# Mutating a minibinder against PasA

The target, PasA from Gammaproteobacteria: MANLSLTRVNQKLAQAKLLVTGVDEKALTPVHRNSLLEASAFHLVCAYQHYIREVAETYGLKHAIGLQDESDLVKAFDAAKKHPAEAEELAALRSDSTSWLVQLQIYYDSLWQVPKLVTPQTSEELIGLVDLDRAAAAPVTFESVLQWHSKFVALVLRQRETSAEF

The starting minibinder, 63 residues long: QEPTASELLEMARRSKNPGSREGRRALNRLEEMLLNGDIDDDDGVDEEEVLFFIAAFYNRRSQ

The largely helical site joined PasA's N-terminal region to a stretch near its C-terminus. From binder helix 2, Leu35 lay against the target's hydrophobic Leu13, Val153 and Leu157, while Glu31 paired with target Arg160. Binder helix 3 reached both ends of the target chain.

All structures and binding outcomes here are computed predictions, with no measurements behind them. Each step mutated the parent sequence, meaning the best design up to that point.

## Step 1: Asn36→Gln, Gly37→Met, Tyr58→Val

Following these mutations, predicted affinity fell far below the parent's. Binder Asn36 had hydrogen-bonded to target Lys17, the loop residue Gly37 had grazed the surface, and Tyr58 had rested on target Leu6 and Arg160. Valine may have been too short to replace that ring, but the variant could not be placed reliably.

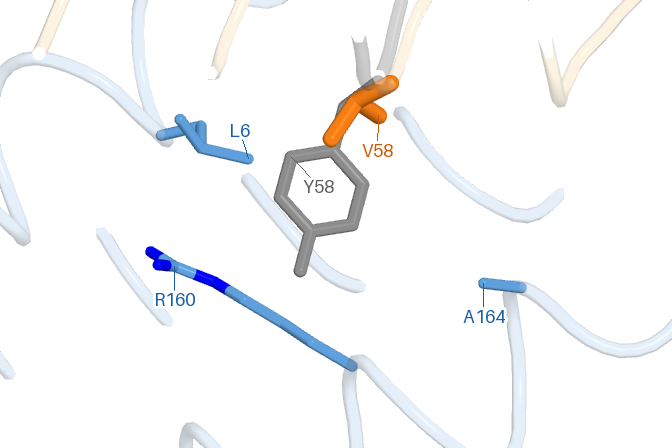
Tyr58→Val overlaid on the parent's pose near target Leu6 and Arg160, with the old side chain gray, the new orange and target residues blue. These views use one predicted model apiece and draw its polar contacts as dashes; the text goes by what most predictions agree on, which may be fewer bonds.

## Step 2: Glu32→Trp, Ala55→Trp, Asn59→Ser

Due to this trio, the modelled interaction was severely undermined. Binder Glu32 had touched target Leu157; on helix 3, Ala55 had sat near target Leu6 and Thr7, and Asn59 had bonded to the backbone of target Asn3. No dependable complex emerged to explain the loss.

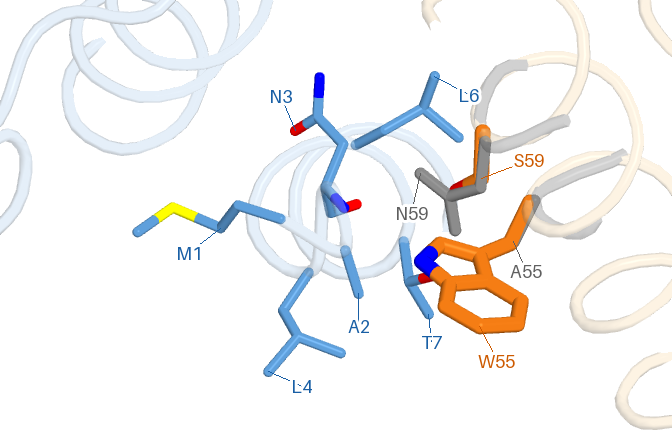
Ala55→Trp and Asn59→Ser beside target Asn3, Leu6 and Thr7.

## Step 3: Leu34→Val, Leu35→Asp

Carrying this helix 2 pair, the binder was greatly impaired in predicted binding. Both leucines had contacted target Asn10, and Leu35 had covered the hydrophobic patch. The new binding geometry was uncertain, but burying a charged aspartate there would probably be costly.

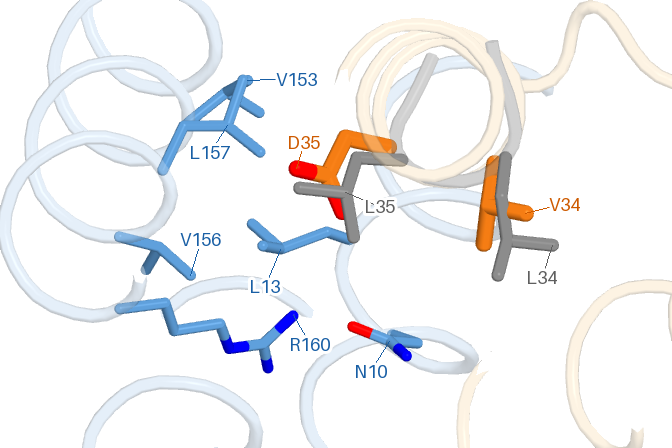
Leu34→Val and Leu35→Asp overlaid on the parent's pose near target Asn10, Leu13 and Val153.

## Step 4: Arg24→Asp, Gly37→Leu, Arg61→Leu

These changes badly hurt predicted binding. Binder Arg24 and Gly37 had only skimmed PasA, whereas Arg61 had hydrogen-bonded to the backbone of target Ser163 and Ala164. A leucine side chain cannot do that, though without a trustworthy model the cause stayed open.

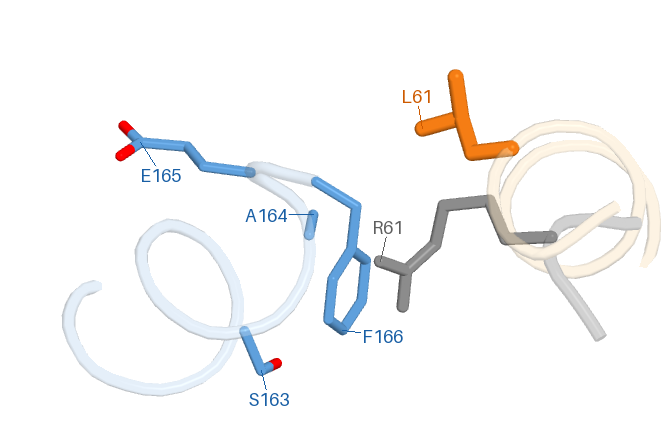
Arg61→Leu overlaid on the parent's pose near target Ser163 and Ala164.

## Step 5: Arg24→Tyr, Ala55→Gln

Computed affinity after these two mutations turned out lower. Both positions had been marginal; now binder Tyr24 leaned on target Glu161 and Gln55 hydrogen-bonded to target Thr7. The added contacts did not explain the decline, and the starting design remained the parent sequence.

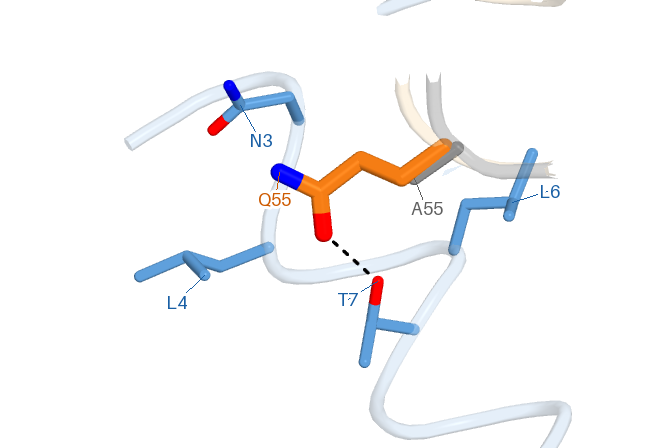
Ala55→Gln beside target Asn3, Leu4, Leu6 and Thr7.

## Step 6: Leu35→Met, Leu51→Asn, Ala55→Arg

With these mutations, predicted affinity rose far above the parent's. Binder Met35 kept leucine's contacts, reached target Val156 and added a backbone-to-backbone hydrogen bond with target Ala14. Its flexible chain may have fitted the patch more closely.

On helix 3, position 51 traded packing against target Gln11 for contact with Thr7 and a hydrogen bond to Asn10. Binder Arg55 stretched along target Met1, Asn3 and Leu4 and bonded to Thr7. All three mutations were carried forward, their individual contributions unresolved.

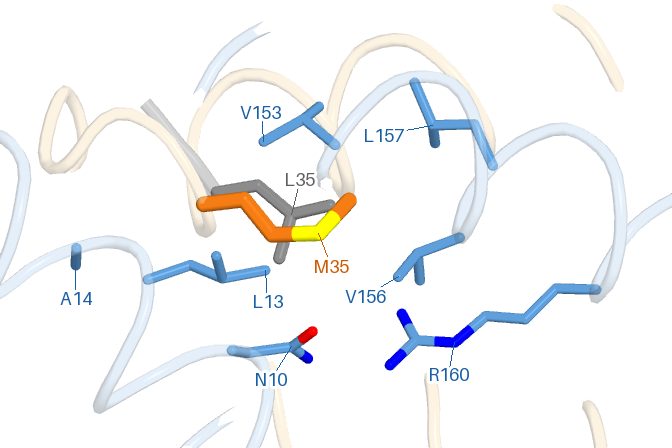
Leu35→Met among target Leu13, Ala14, Val153, Val156 and Leu157.

## Step 7: Arg24→Asn, Glu31→Ser, Met35→Phe, Arg55→Lys

These four mutations sharply weakened the modelled interaction. Binder Ser31 lost the salt bridge to target Arg160, Phe35 missed target Val156 and Ala14, and Lys55 dropped the bond to target Thr7. Asn24 made no lasting contact. A rigid ring may suit the patch less well than methionine, but several losses coincided.

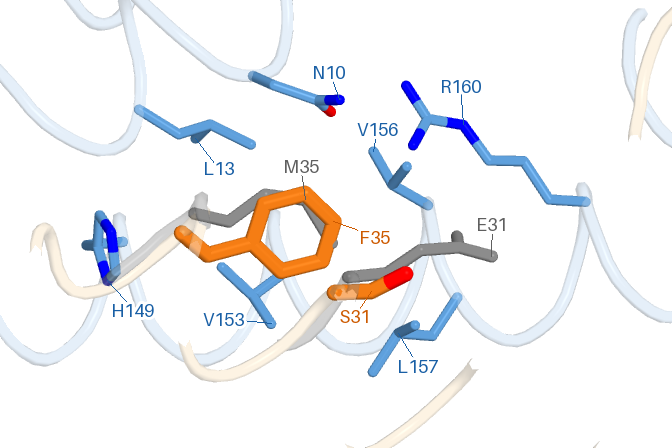
Met35→Phe and Glu31→Ser near target Val153, Val156, Leu157 and Arg160.

## Step 8: Glu32→Ala, Arg55→Leu, Tyr58→Glu

Bearing these substitutions, the binder was predicted to bind much worse than its parent. Ala32, like the glutamate before it, only brushed target Leu157, and Leu55 retained just target Asn3. Binder Tyr58 had covered target Leu6, Arg160 and Ala164, while glutamate held none of them, suggesting that the aromatic surface mattered.

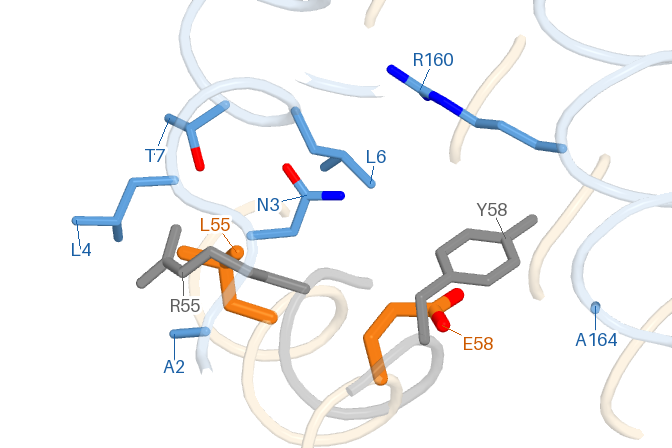
Arg55→Leu and Tyr58→Glu near target Asn3, Leu6, Arg160 and Ala164.

## Step 9: Arg24→Ala, Leu34→Ile, Arg55→Glu, Arg61→Asn

This combination was roughly neutral for predicted binding and was not kept. Binder Ile34 still met target Asn10, Glu55 kept only target Asn3, and Ala24 and Asn61 had no stable partners. Binder Asn59 regained its hold on target Asn3, perhaps compensating. In this setting, none of the three arginines appeared indispensable.

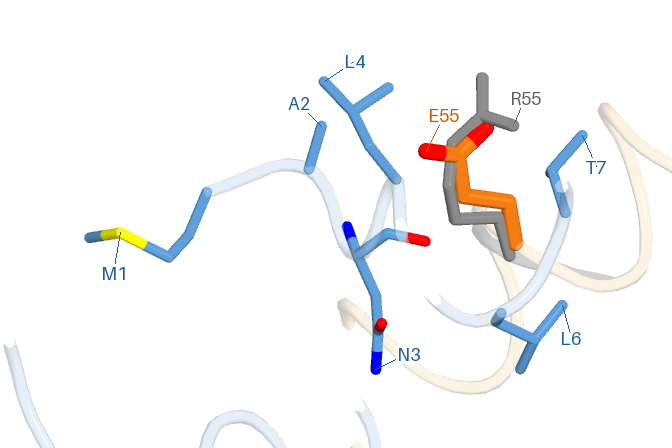
Arg55→Glu beside target Met1, Asn3, Leu4 and Thr7.

## Step 10: Asn51→Leu, Asn59→Ala

Predicted affinity following this pair came out much lower. Binder Leu51 still touched target Thr7 but lost the hydrogen bond to Asn10, and binder Glu31 slipped off target Leu157. Because Asn59 had made only glancing contacts, the missing polar group at 51 seemed the likelier cause.

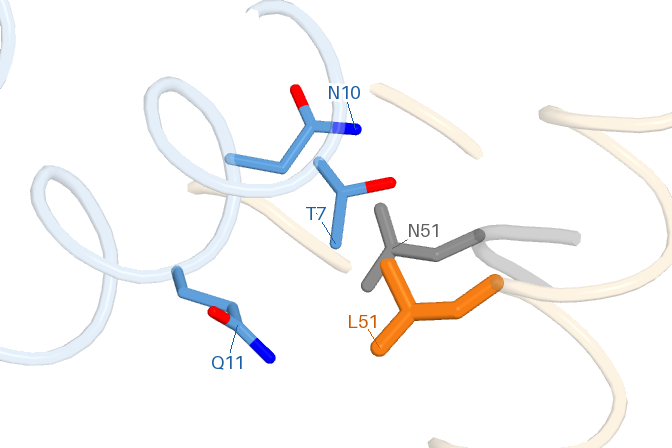
Asn51→Leu beside target Thr7, Asn10 and Gln11.

## Step 11: Arg24→Lys, Glu32→Trp, Glu47→Asp, Phe52→Ile

After these mutations, computed affinity stayed about level with the parent's. Binder Trp32 settled against target Leu157, Ile52 lost phenylalanine's contact with target Met1, and positions 24 and 47 remained peripheral. The gain and loss may have cancelled, or both mattered little. The parent sequence stood.

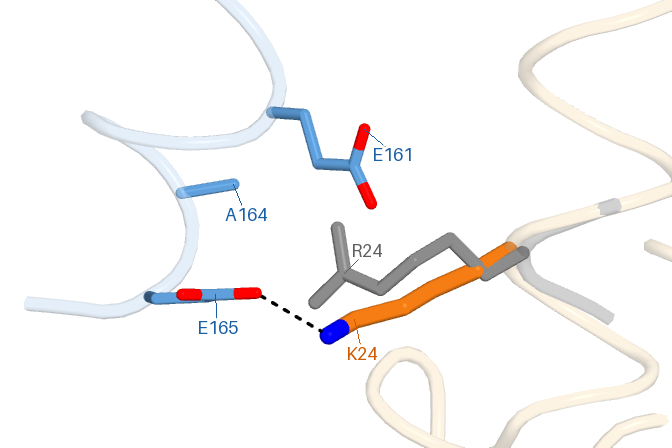
Arg24→Lys near target Glu161, Ala164 and Glu165.

## Step 12: Leu34→Val, Ser62→Arg

Owing to this pair, the modelled interaction was reinforced. Binder Val34 preserved the contact with target Asn10. Near the binder's C-terminus, Ser62 had lacked a steady partner, but the longer arginine hydrogen-bonded to target Thr58 and Ser163. That extra reach plausibly drove the gain, and both mutations were kept. Valine's acceptance here also pointed to aspartate as the problem in step 3.

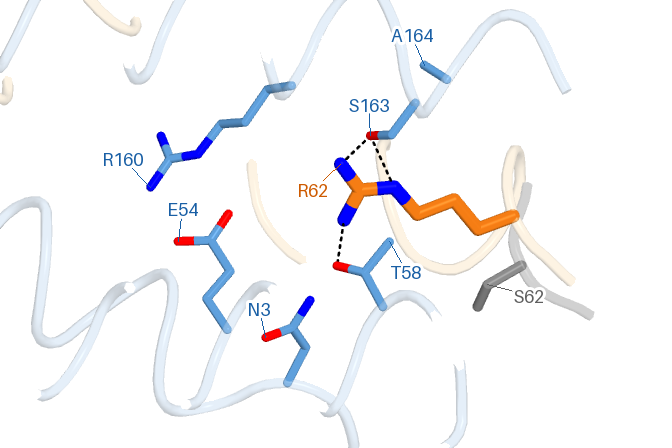
Ser62→Arg near target Thr58, Arg160 and Ser163.

## Step 13: Gln1→Ser, Leu27→Asn, Glu31→Gln, Asp40→Thr

Carrying these four mutations, the binder improved on its parent in predicted binding. Only position 31 touched PasA steadily: glutamine stayed against target Leu157 and replaced the salt bridge to Arg160 with a hydrogen bond. Elsewhere, binder Arg61 exchanged a backbone bond to target Ala164 for a salt bridge with Glu161, and binder Arg55 took over target Leu6 from Tyr58. No single mutation could be credited, and all four entered the parent sequence.

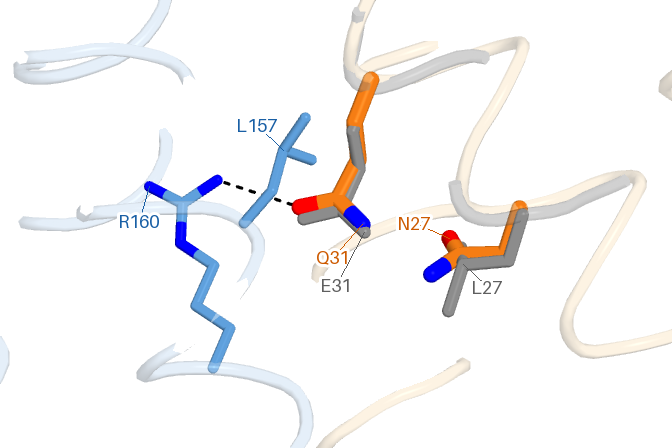
Glu31→Gln and Leu27→Asn with target Leu157 and Arg160.

## Step 14: Arg24→Lys, Glu47→Arg, Asn51→Ser, Arg61→Lys

These changes hurt predicted binding severely. Binder positions 24 and 47 offered little contact before or after. The shorter Ser51 lost the bond to target Asn10, and Lys61, although still positive, lost the salt bridge to target Glu161. Side-chain reach and shape may therefore have mattered as well as polarity.

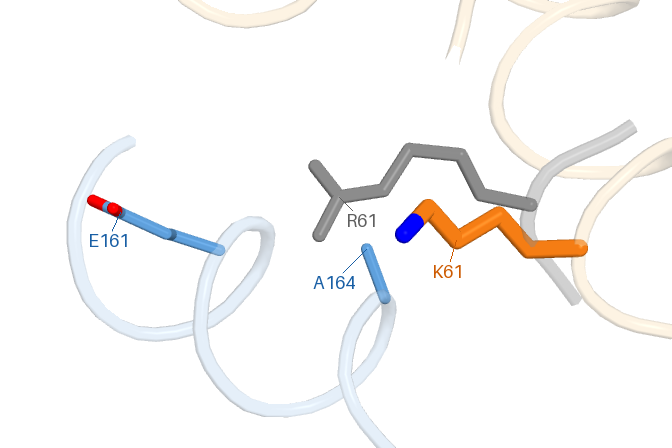
Arg61→Lys beside target Glu161 and Ala164.

## Step 15: Glu32→Leu, Met35→Ile, Asn51→Asp

Modelled affinity with this trio proved far lower. Binder Leu32 stayed on target Leu157, but the branched Ile35 no longer reached target Val156 or Leu157. Binder Asp51 bonded to target Thr7 in place of Asn10, possibly because aspartate lacks asparagine's hydrogen-bond donor. Either loss could have contributed.

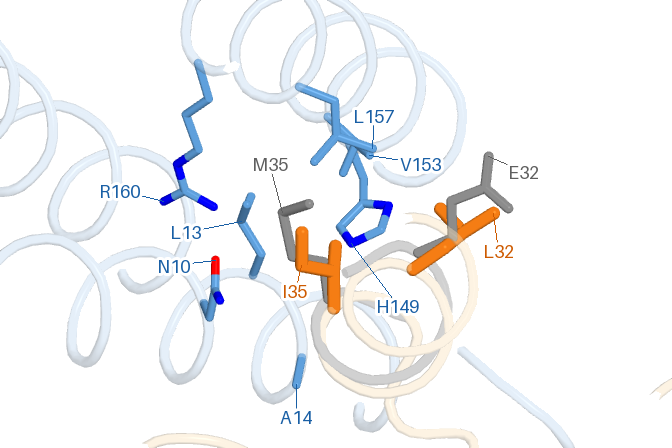
Met35→Ile and Glu32→Leu near target Leu13, Val153 and Leu157.

## Step 16: Arg24→Tyr, Asn28→Ala, Glu32→Asp, Arg61→Leu

Relative to the parent, predicted affinity dropped steeply after these mutations. Binder Arg24 and Asn28 had been at the fringe, Glu32 had lain against target Leu157, and Arg61 had paired with target Glu161. Leucine cannot form that salt bridge, but the variant's placement was too uncertain to confirm a cause.

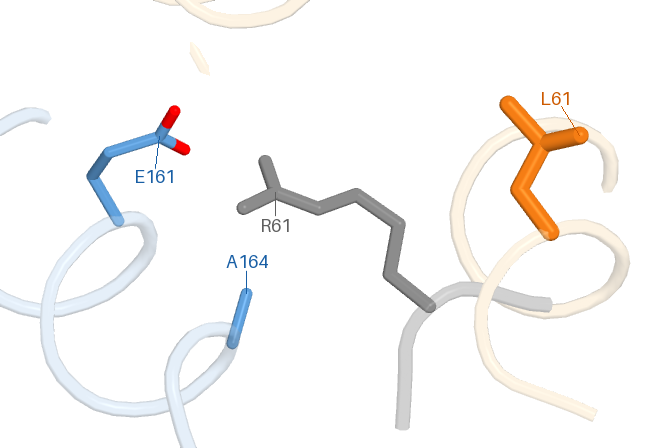
Arg61→Leu overlaid on the parent's pose near target Glu161 and Ala164.

## Step 17: Glu22→Ala, Asn28→Ile, Asn51→Leu, Asn59→Ala

Because of these substitutions, the computed interaction was heavily undermined. Binder Ile28 gained contact with target Glu161, while neither new alanine engaged PasA. Binder Leu51 lay against target Thr7 and Gln11 without bonding to Asn10. As in step 10, nonpolar packing apparently could not replace that hydrogen bond.

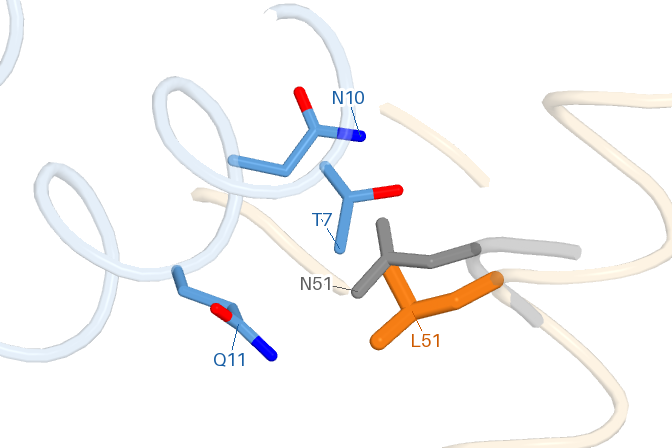
Asn51→Leu with target Thr7, Asn10 and Gln11.

## Step 18: Met35→Phe, Ile54→Leu, Arg55→His, Arg61→Tyr

With this set, the binder was expected to bind far more weakly than its parent. Phe35 again missed target Val156 and Ala14, and Leu54 loosened from target Leu6. Binder His55 shifted from target Leu4, Leu6 and Thr7 to Asn3, while Tyr61 lost the salt bridge to target Glu161. The damage may have been shared across both helices.

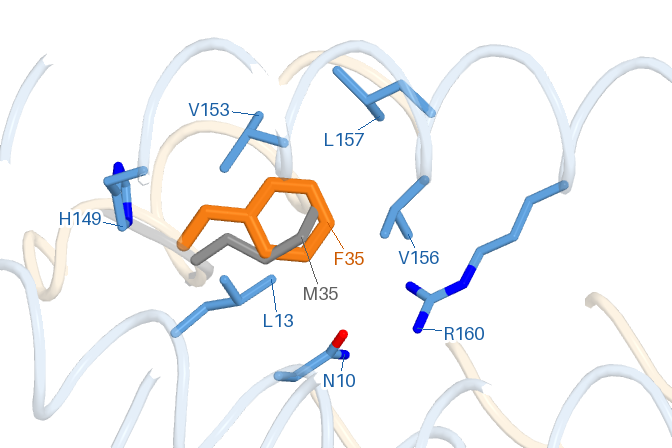
Met35→Phe among target Leu13, Val153, Val156 and Leu157.

## The resulting design

The best design came from step 13 and included the mutations of steps 6 and 12. It was predicted to bind far better than the start, with a confidently modelled interface.

Its sequence: SEPTASELLEMARRSKNPGSREGRRANNRLQEMVMNGDITDDDGVDEEEVNFFIRAFYNRRRQ

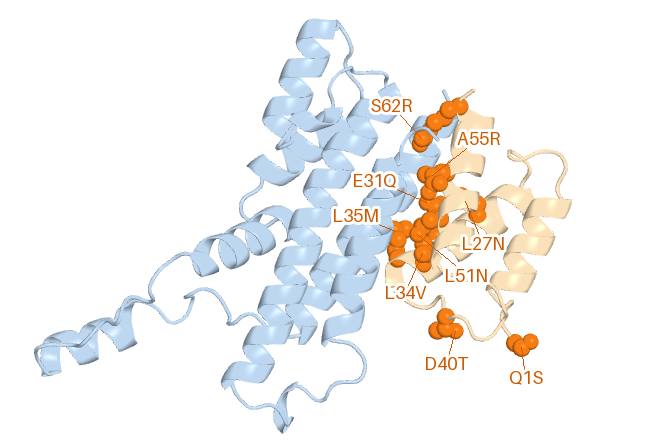
The final complex, with PasA pale blue, the binder pale orange and side chains that differ from the start as orange spheres.

## What PasA wants from a binder

The predictions favored a flexible hydrophobic side chain at binder position 35, where methionine spanned target Leu13, Val153, Val156 and Leu157. They also favored asparagine at 51, bonding to target Asn10, and arginine at 62, reaching target Thr58 and Ser163.

Around these, the preferred binder offered Gln31 and the aromatic Tyr58 to target Arg160, Asn36 to target Lys17, and Ile54 to target Leu6. Its Arg55 and Arg61 engaged target Thr7 and Glu161 respectively, though one earlier combination replaced both without a clear penalty. Position 34 accepted several aliphatic residues, and 32 tolerated tryptophan.

The predictions disfavored designs with aspartate, phenylalanine or isoleucine at 35, with leucine, serine or aspartate replacing Asn51, or without the ring at 58. Because mutations always came in groups, these preferences remain inferences about each position.